Client: The target is the copper resistance protein CopC from Alphaproteobacteria, possibly just one domain of it: MNHFLKLLTLVSFGTAVFSQALAHSDIEMTIPDNEAILEEVPETITIHMISKVRLTKVEMQYEDHPIVKIDISEYKKFQKEFTLTIETMGAGIYGIFWRALGQDGHPMNGSFTFTVIE

The starting nanobody is: QVQLVESGGGSVQAGGSLRLSCAASGSTRFIRAMAWFRQAPGKGREGVAVISKKTYYADAVKGRFTISQDNAKNTLYLQMNSLKPEDTAMYYCAAMNLDITEDEFENPDYYEYWGQGTQVTVSS

Modelled complex:
């Protein structure tokens, strides 16, 4: 009983942590955190990559509104951290979708969401 | 987070058919592309088909495989007809929160979420 219980607990914990990390394998962190719940719409978002990348596209979707492009024109070189201004749309769910190139030229992409409550 | 769980794999004789399913759960609101990939032992992960704004198929499966999904986009299907031994592989469901183009869909690096896979074995 105890040996199987200990084994199952370790496997479950390790698997859950690994699965979360692998879902955003190229991201070190975002601000807001993925799936964050906020009381105010942030004026900026930050994406911090594990390695240097060149951003090629960032899009935002507020609720079911049309997708809008976020201005990335000031970020033209390979770097790890990007702070981007977003349009404030009000309370609701926000999706952020990004594309980049690694230094070896391979494509990368990811997303994160946050929710603003009133 | 999105979780993907495949089912419907198995063993069949050449010429047979199988239907794969992939159930998506979790934060599925922003999914814009869902795809099937496959991997034979010792080979890289190969794109099979995608539903995005448009539907695309790899040349090797055109006319034999049909990708589809339900209206809620929570379940992805792959109908595989006229199966050949070279279709033997682990089949993976994949998804992402971006639209994908014909030139991009076969590249696994674009896809954010992956299932654990379901084995398909086609014997001669």
């Amino acid at each position: 009983m105890n040996h199987f219980l200990k084994l199952l607990t370790l496997v479950s914990f390790g698997t859950a942590v690994f699965s979360q990390a692998l879902a955003h394998s190229d991201i070190e962190m975002t601000i807001p955190d993925n799936e964050a719940i906020l009381e105010e719409v942030p004026e900026t978002i930050t994406i911090h990559m594990i390695s240097k990348v060149r951003l090629t596209k960032v899009e935002m979707q507020y609720e079911d509104h049309p997708i809008v492009k976020i201005d990335i024109s000031e970020y033209k070189k390979f770097q790890k951290e990007f702070t981007l201004t977003i349009e404030t749309m009000g309370a609701g769910i926000y999706g952020i979708f990004w594309r980049a190139l690694g230094q070896d030229g391979h494509p990368m992409n990811g997303s994160f969401t946050f929710t603003v409550i009133e | 987070q999105v979780q993907l769980v495949e089912s419907g794999g198995g063993s069949v004789q050449a010429g047979g058919s199988l239907r794969l399913s992939c159930a998506a759960s979790g934060s599925t609101r922003f999914i814009r592309a869902m795809a099937w990939f496959r991997q034979a032992p010792g080979k890289g992960r190969e794109g099979v088909a995608v539903i995005s704004k448009k539907t695309y198929y790899a040349d090797a499966v055109k006319g034999r495989f049909t990708i589809s999904q339900d209206n809620a986009k929570n379940t992805l299907y792959l109908q595989m007809n006229s199966l050949k031994p070279e279709d033997t592989a682990m089949y993976y469901c994949a998804a992402m929160n971006l639209d994908i183009t014909e030139d991009e869909f076969e590249n696994p690096d674009y896809y954010e979420y992956w299932g654990q896979g379901t084995q398909v074995t086609v014997s001669s």

Consultant: All structures and outcomes here are computed predictions, not measurements.

Client: Numbering sequentially along each chain, the binder's Arg32 in CDR1 forms a salt bridge with target Glu59 and rests against Ile67. What does Arg32Phe do?

Consultant: It is predicted to be deleterious. No reliable pose emerges, probably because a neutral ring cannot pair with the glutamate. The starting design remains the reference.

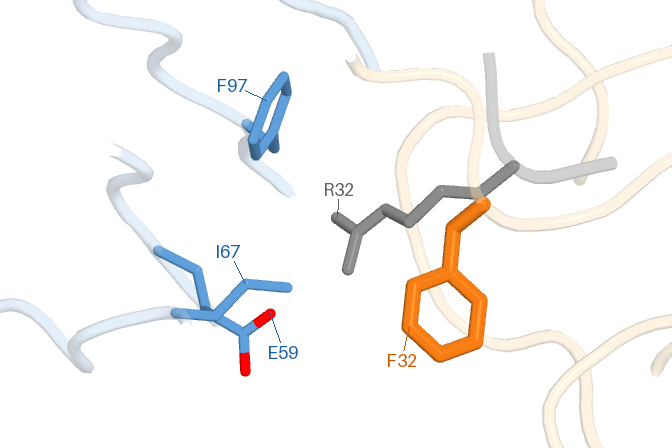
Arg32Phe near target Glu59, Ile67 and Phe97, with the old side chain gray, the new one orange and target residues blue. Here and below, any dashes link polar atoms that lie close in one sampled model; some don't hold up in repeat predictions, and the text doesn't count them.

Client: In CDR3, binder Glu104 pairs with target Arg99. What about Glu104Trp?

Consultant: This too is predicted to be deleterious, and the complex cannot be modelled with confidence. Tryptophan can stack on arginine, but here that apparently does not replace the opposite charge.

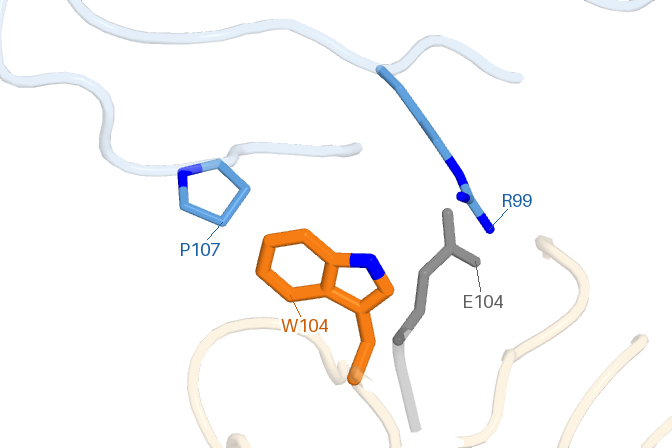
Glu104Trp with target Arg99 and Pro107.

Client: Also in CDR3, Met96 only grazes target Arg99 and Asn109, while Asn97 lies against target Phe97 and hydrogen-bonds to Ser111. How do Met96Asp and Asn97His fare together?

Consultant: The pair is predicted to be beneficial and becomes the reference. Asp96 forms a salt bridge with Arg99 and a hydrogen bond to Asn109, while His97 keeps the asparagine's contacts. Binder Leu98 now reaches target Glu59, though binder Asp99 and Glu112 each lose a hydrogen bond involving backbone. The new polar contacts may help, but neither edit can be credited alone.

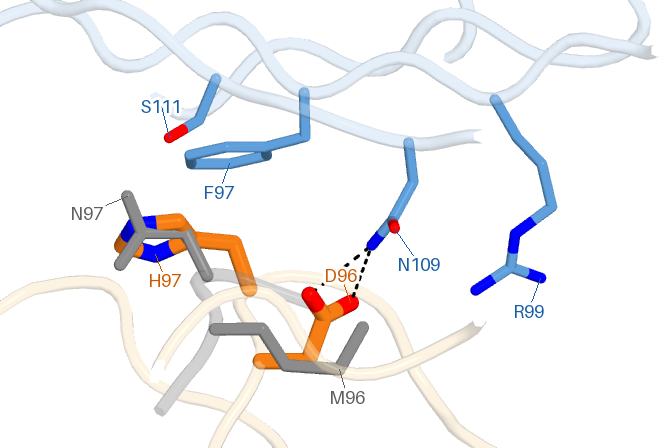
Met96Asp and Asn97His among target Phe97, Arg99, Asn109 and Ser111.

Client: With Asp96 on target Arg99 and Asn109, and His97 on target Phe97 and Ser111, what follows from Asp96Glu plus His97Phe?

Consultant: That variant is predicted to be deleterious. Glu96 keeps both interactions, but the binder's new phenylalanine, though it packs in the same place, cannot hydrogen-bond to Ser111. Binder Phe30 also loses touch with target Tyr94, while binder Glu112 gains contacts with Ser111. Either the missing hydrogen bond or the longer acid could be responsible.

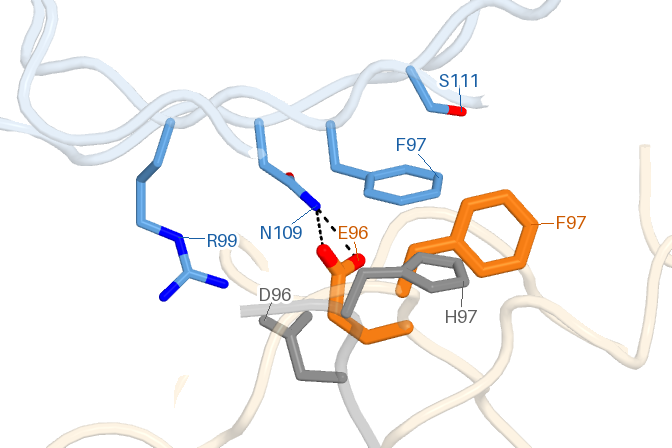
Asp96Glu and His97Phe among target Phe97, Arg99, Asn109 and Ser111.

Client: Arg29 in CDR1 makes salt bridges with target Glu63 and Asp64 and leans on Ile93. How does Arg29Tyr compare?

Consultant: The edit is predicted to be deleterious. Tyrosine packs against Glu63 and hydrogen-bonds to it and to the Asp64 backbone, but the salt bridges and the Ile93 contact disappear. This acidic loop seems to prefer a positive partner.

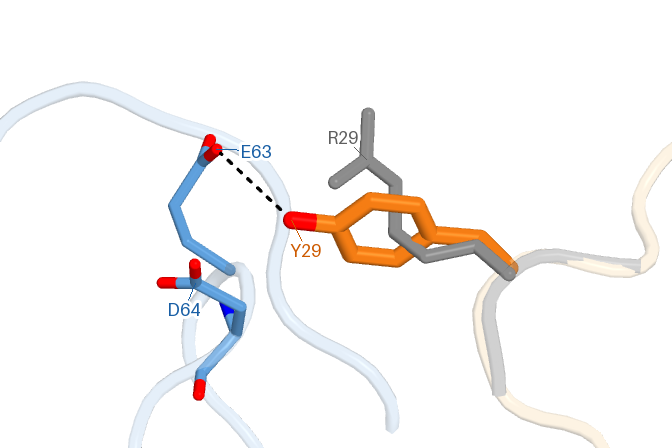
Arg29Tyr beside target Glu63 and Asp64, with the old binder laid onto the new pose.

Client: Tyr110 in CDR3 sits against target Arg99 and Pro107, with a backbone hydrogen bond to Asn109. What happens with Tyr110Asn?

Consultant: It is predicted to be strongly deleterious, leaving no trustworthy pose. Asparagine could offer the same backbone bond, so the likely loss is the ring's broad surface against the arginine and proline.

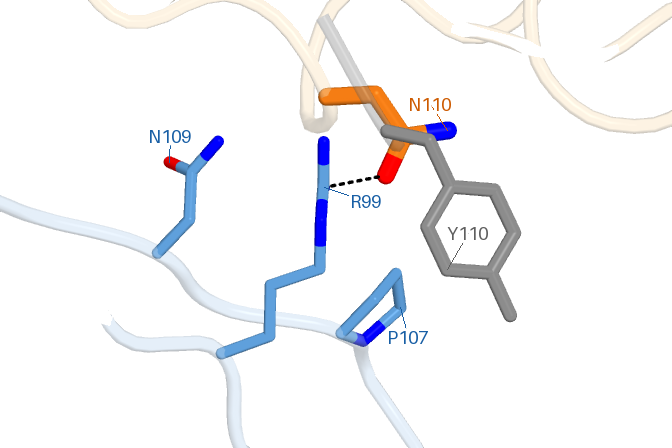
Tyr110Asn with target Arg99, Pro107 and Asn109.

Client: Its neighbor, binder Asp109, touches target Pro107. And Asp109Ala?

Consultant: That is predicted to be beneficial, and the reference now carries it. Alanine touches the same proline, so the contacts alone do not explain the gain. Perhaps a methyl group suits that nonpolar ring better than a carboxylate, which is costly to shield from water.

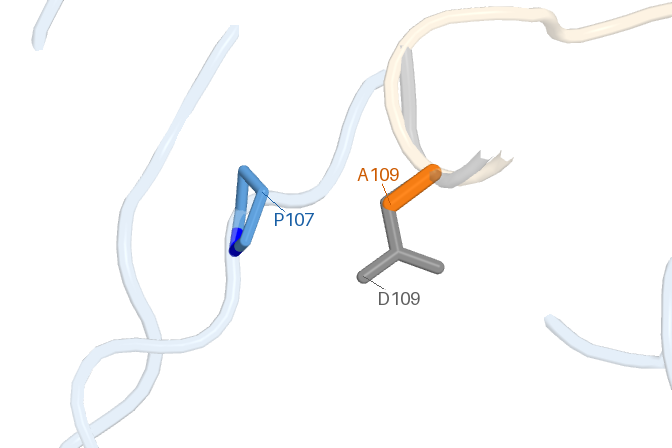
Asp109Ala beside target Pro107, with the old binder laid onto the new pose.

Client: Phe30 in CDR1 nestles among target Gln61, Ile93, Tyr94, Gly95, Phe97 and Thr113. What is the effect of Phe30Tyr?

Consultant: The added hydroxyl is predicted to be strongly deleterious, and the binder's placement becomes uncertain. The ring probably fits this patch of strands too closely to accommodate an extra polar group.

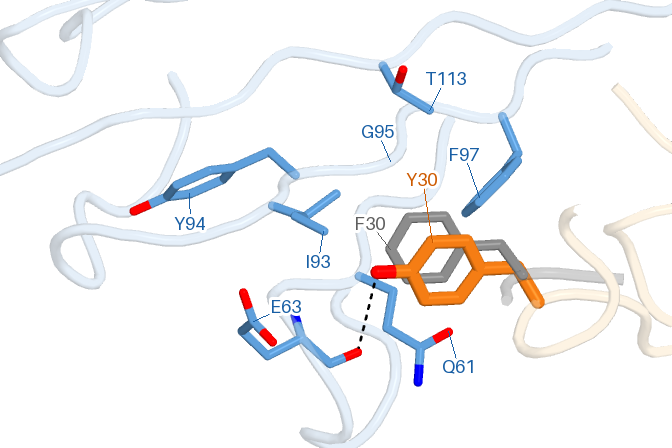
Phe30Tyr amid target Gln61, Glu63, Ile93, Tyr94, Gly95, Phe97 and Thr113.

Client: In CDR3, Leu98 contacts target Lys57, Glu59, Phe97 and Arg99, and Tyr113 hydrogen-bonds to target Ser111. What about Leu98Thr with Tyr113Thr?

Consultant: Together they are predicted to be strongly deleterious, with no dependable model of the complex. Shortening both side chains could remove packing at one site and a hydrogen bond at the other, but their effects cannot be separated.

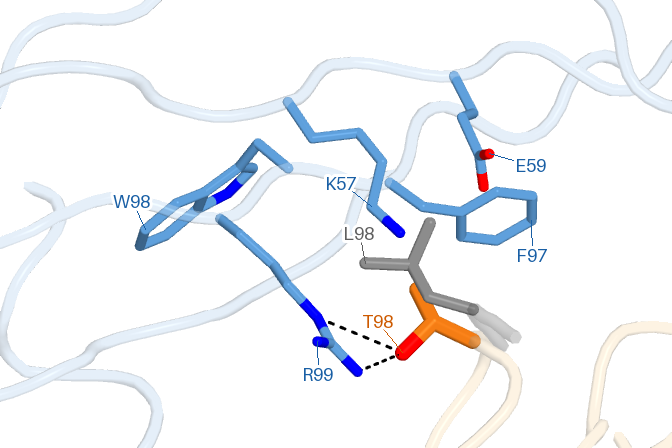
Leu98Thr, one of the paired edits, with target Lys57, Glu59, Phe97, Trp98 and Arg99.

Client: Suppose Leu98, on those same target residues, changes alone through Leu98Trp?

Consultant: This is predicted to be strongly deleterious. The indole keeps leucine's partners and adds target Trp98, and the backbone of binder Gln1 hydrogen-bonds to target Glu35, but binder Asp96 loses its salt bridge with Arg99. The contacts do not clearly explain so large a drop; the double ring may be too bulky.

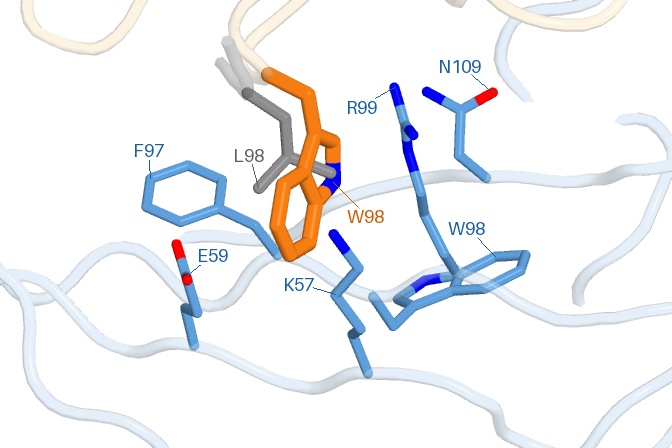
Leu98Trp against target Lys57, Glu59, Phe97, Trp98, Arg99 and Asn109.

Client: Back at binder Glu104 and its salt bridge with target Arg99, how does Glu104Tyr do?

Consultant: It is predicted to be strongly deleterious. The tyrosine makes no lasting contact with the target. Taken with the tryptophan variant, this suggests the position contributes through its negative charge.

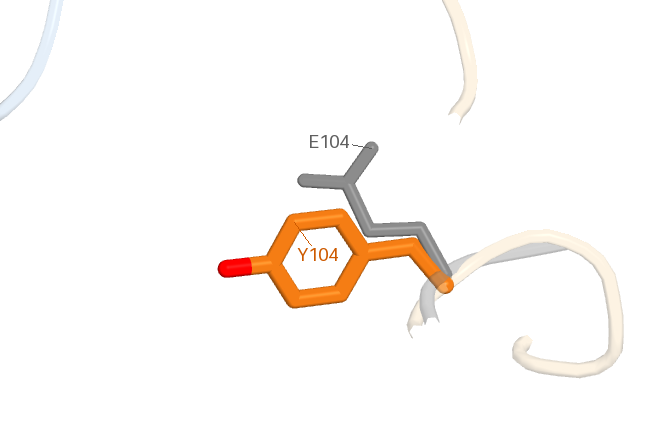
Glu104Tyr, with the old binder laid onto the new pose and no target residue near enough to draw.

Client: Binder Arg29 engages target Glu63, Asp64 and Ile93, while Tyr110 engages target Arg99, Pro107 and Asn109. What of Arg29Lys plus Tyr110Arg?

Consultant: The combination is predicted to be strongly deleterious and yields no convincing pose. Lysine keeps the charge but lacks arginine's forked tip, while Arg110 would replace a ring with a positive charge beside target Arg99. Either could matter, so this does not show whether lysine alone is tolerated.

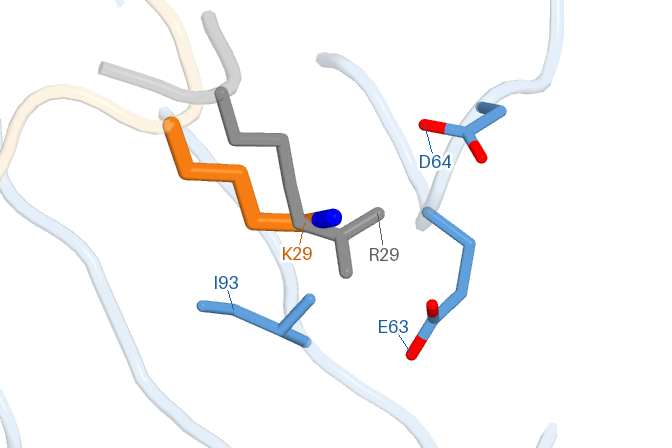
Arg29Lys, one of the paired edits, near target Glu63, Asp64 and Ile93.

Client: The reference still has Leu98 against target Lys57, Glu59, Phe97 and Arg99. What does Leu98Phe bring?

Consultant: It is predicted to be strongly beneficial, making this the new reference. Phenylalanine keeps those partners and adds target Trp98. Tryptophan reaches the same residues, so the difference is presumably one of fit: a single flat ring may cover target Phe97 and the long lysine and arginine side chains without crowding them.

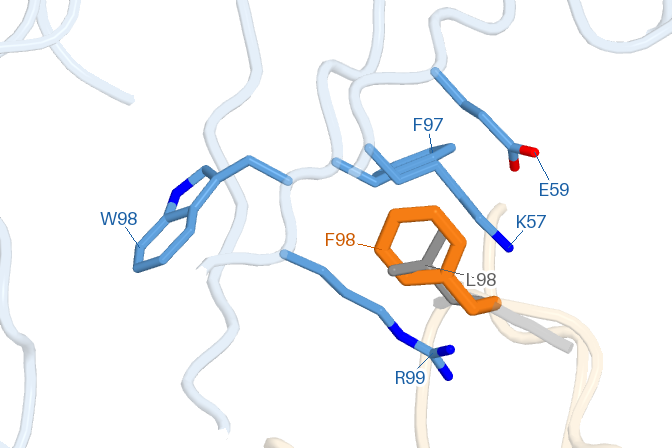
Leu98Phe against target Lys57, Glu59, Phe97, Trp98 and Arg99.

Client: Binder Phe30 spans target Gln61, Ile93, Tyr94, Gly95, Phe97 and Thr113. How about Phe30Leu?

Consultant: The swap is predicted to be strongly deleterious. Leucine reaches only Gln61 and Phe97, and the pose moves. Binder Arg29 loses its Glu63 salt bridge and Ile93 contact, although binder Glu112 gains a hydrogen bond to the target's Ser111 backbone. The phenyl ring likely both fills this patch and positions CDR1.

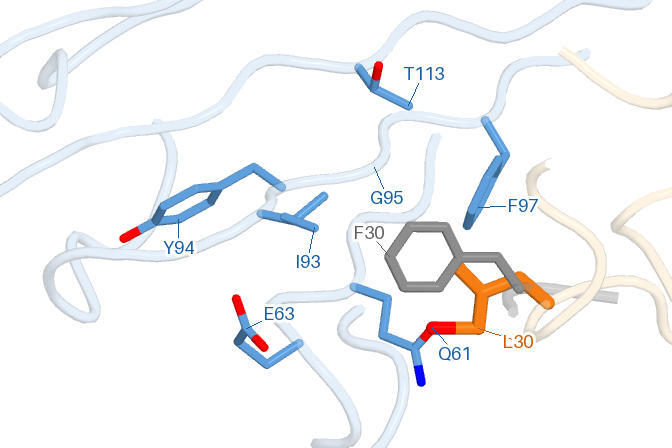
Phe30Leu amid target Gln61, Glu63, Ile93, Tyr94, Gly95, Phe97 and Thr113.

Client: Binder His97 rests on target Phe97 and hydrogen-bonds to Ser111. What does His97Leu do?

Consultant: It is predicted to be strongly deleterious, and no pose can be assigned with confidence. Like phenylalanine, leucine cannot hydrogen-bond through its side chain, whereas asparagine and histidine can. That points to a need for a polar group facing Ser111.

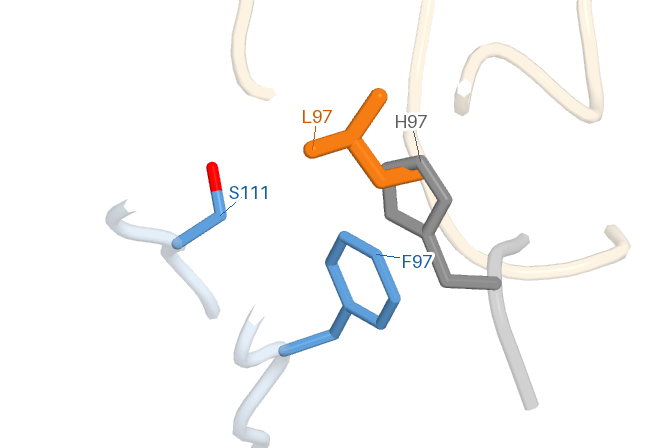
His97Leu with target Phe97 and Ser111.

Client: Which design is best overall?

Consultant: The one carrying Met96Asp, Asn97His, Leu98Phe and Asp109Ala. It has a confidently modelled interface and is predicted to be a large improvement on the start: QVQLVESGGGSVQAGGSLRLSCAASGSTRFIRAMAWFRQAPGKGREGVAVISKKTYYADAVKGRFTISQDNAKNTLYLQMNSLKPEDTAMYYCAADHFDITEDEFENPAYYEYWGQGTQVTVSS

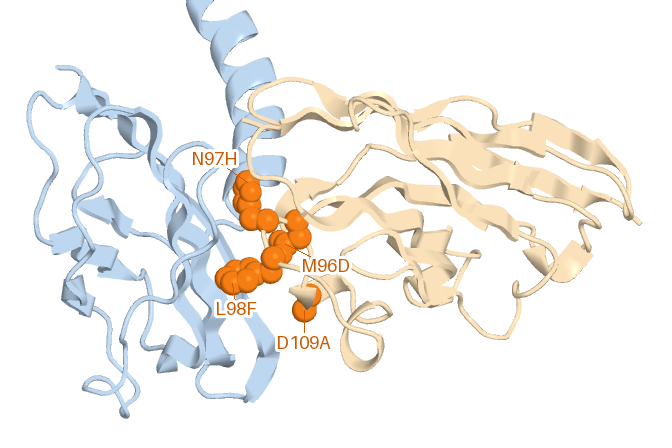
The final complex, with the target pale blue, the binder pale orange and side chains that differ from the start as orange spheres.

Client: So what does this target want from a binder?

Consultant: The predictions favor phenylalanine at binder positions 30 and 98, both touching target Phe97, and tyrosine at 110 against target Arg99 and Pro107. Around these rings they favor complementary charges: binder Arg29 for target Glu63 and Asp64, binder Arg32 for target Glu59, and binder Glu104 for target Arg99.

They also favor a hydrogen-bonding side chain at binder position 97, facing target Ser111 along with binder Glu112 and Tyr113, and alanine over aspartate at binder position 109. Binder Asp96 hydrogen-bonds to target Asn109, but its salt bridge is absent from the final model and its separate contribution is unknown.

The predictions argue against trading the charges at binder positions 29, 32 and 104 for aromatic rings, making 97 nonpolar or removing the ring at 110. Even close substitutes, tyrosine or leucine at 30 and tryptophan at 98, are strongly disfavored.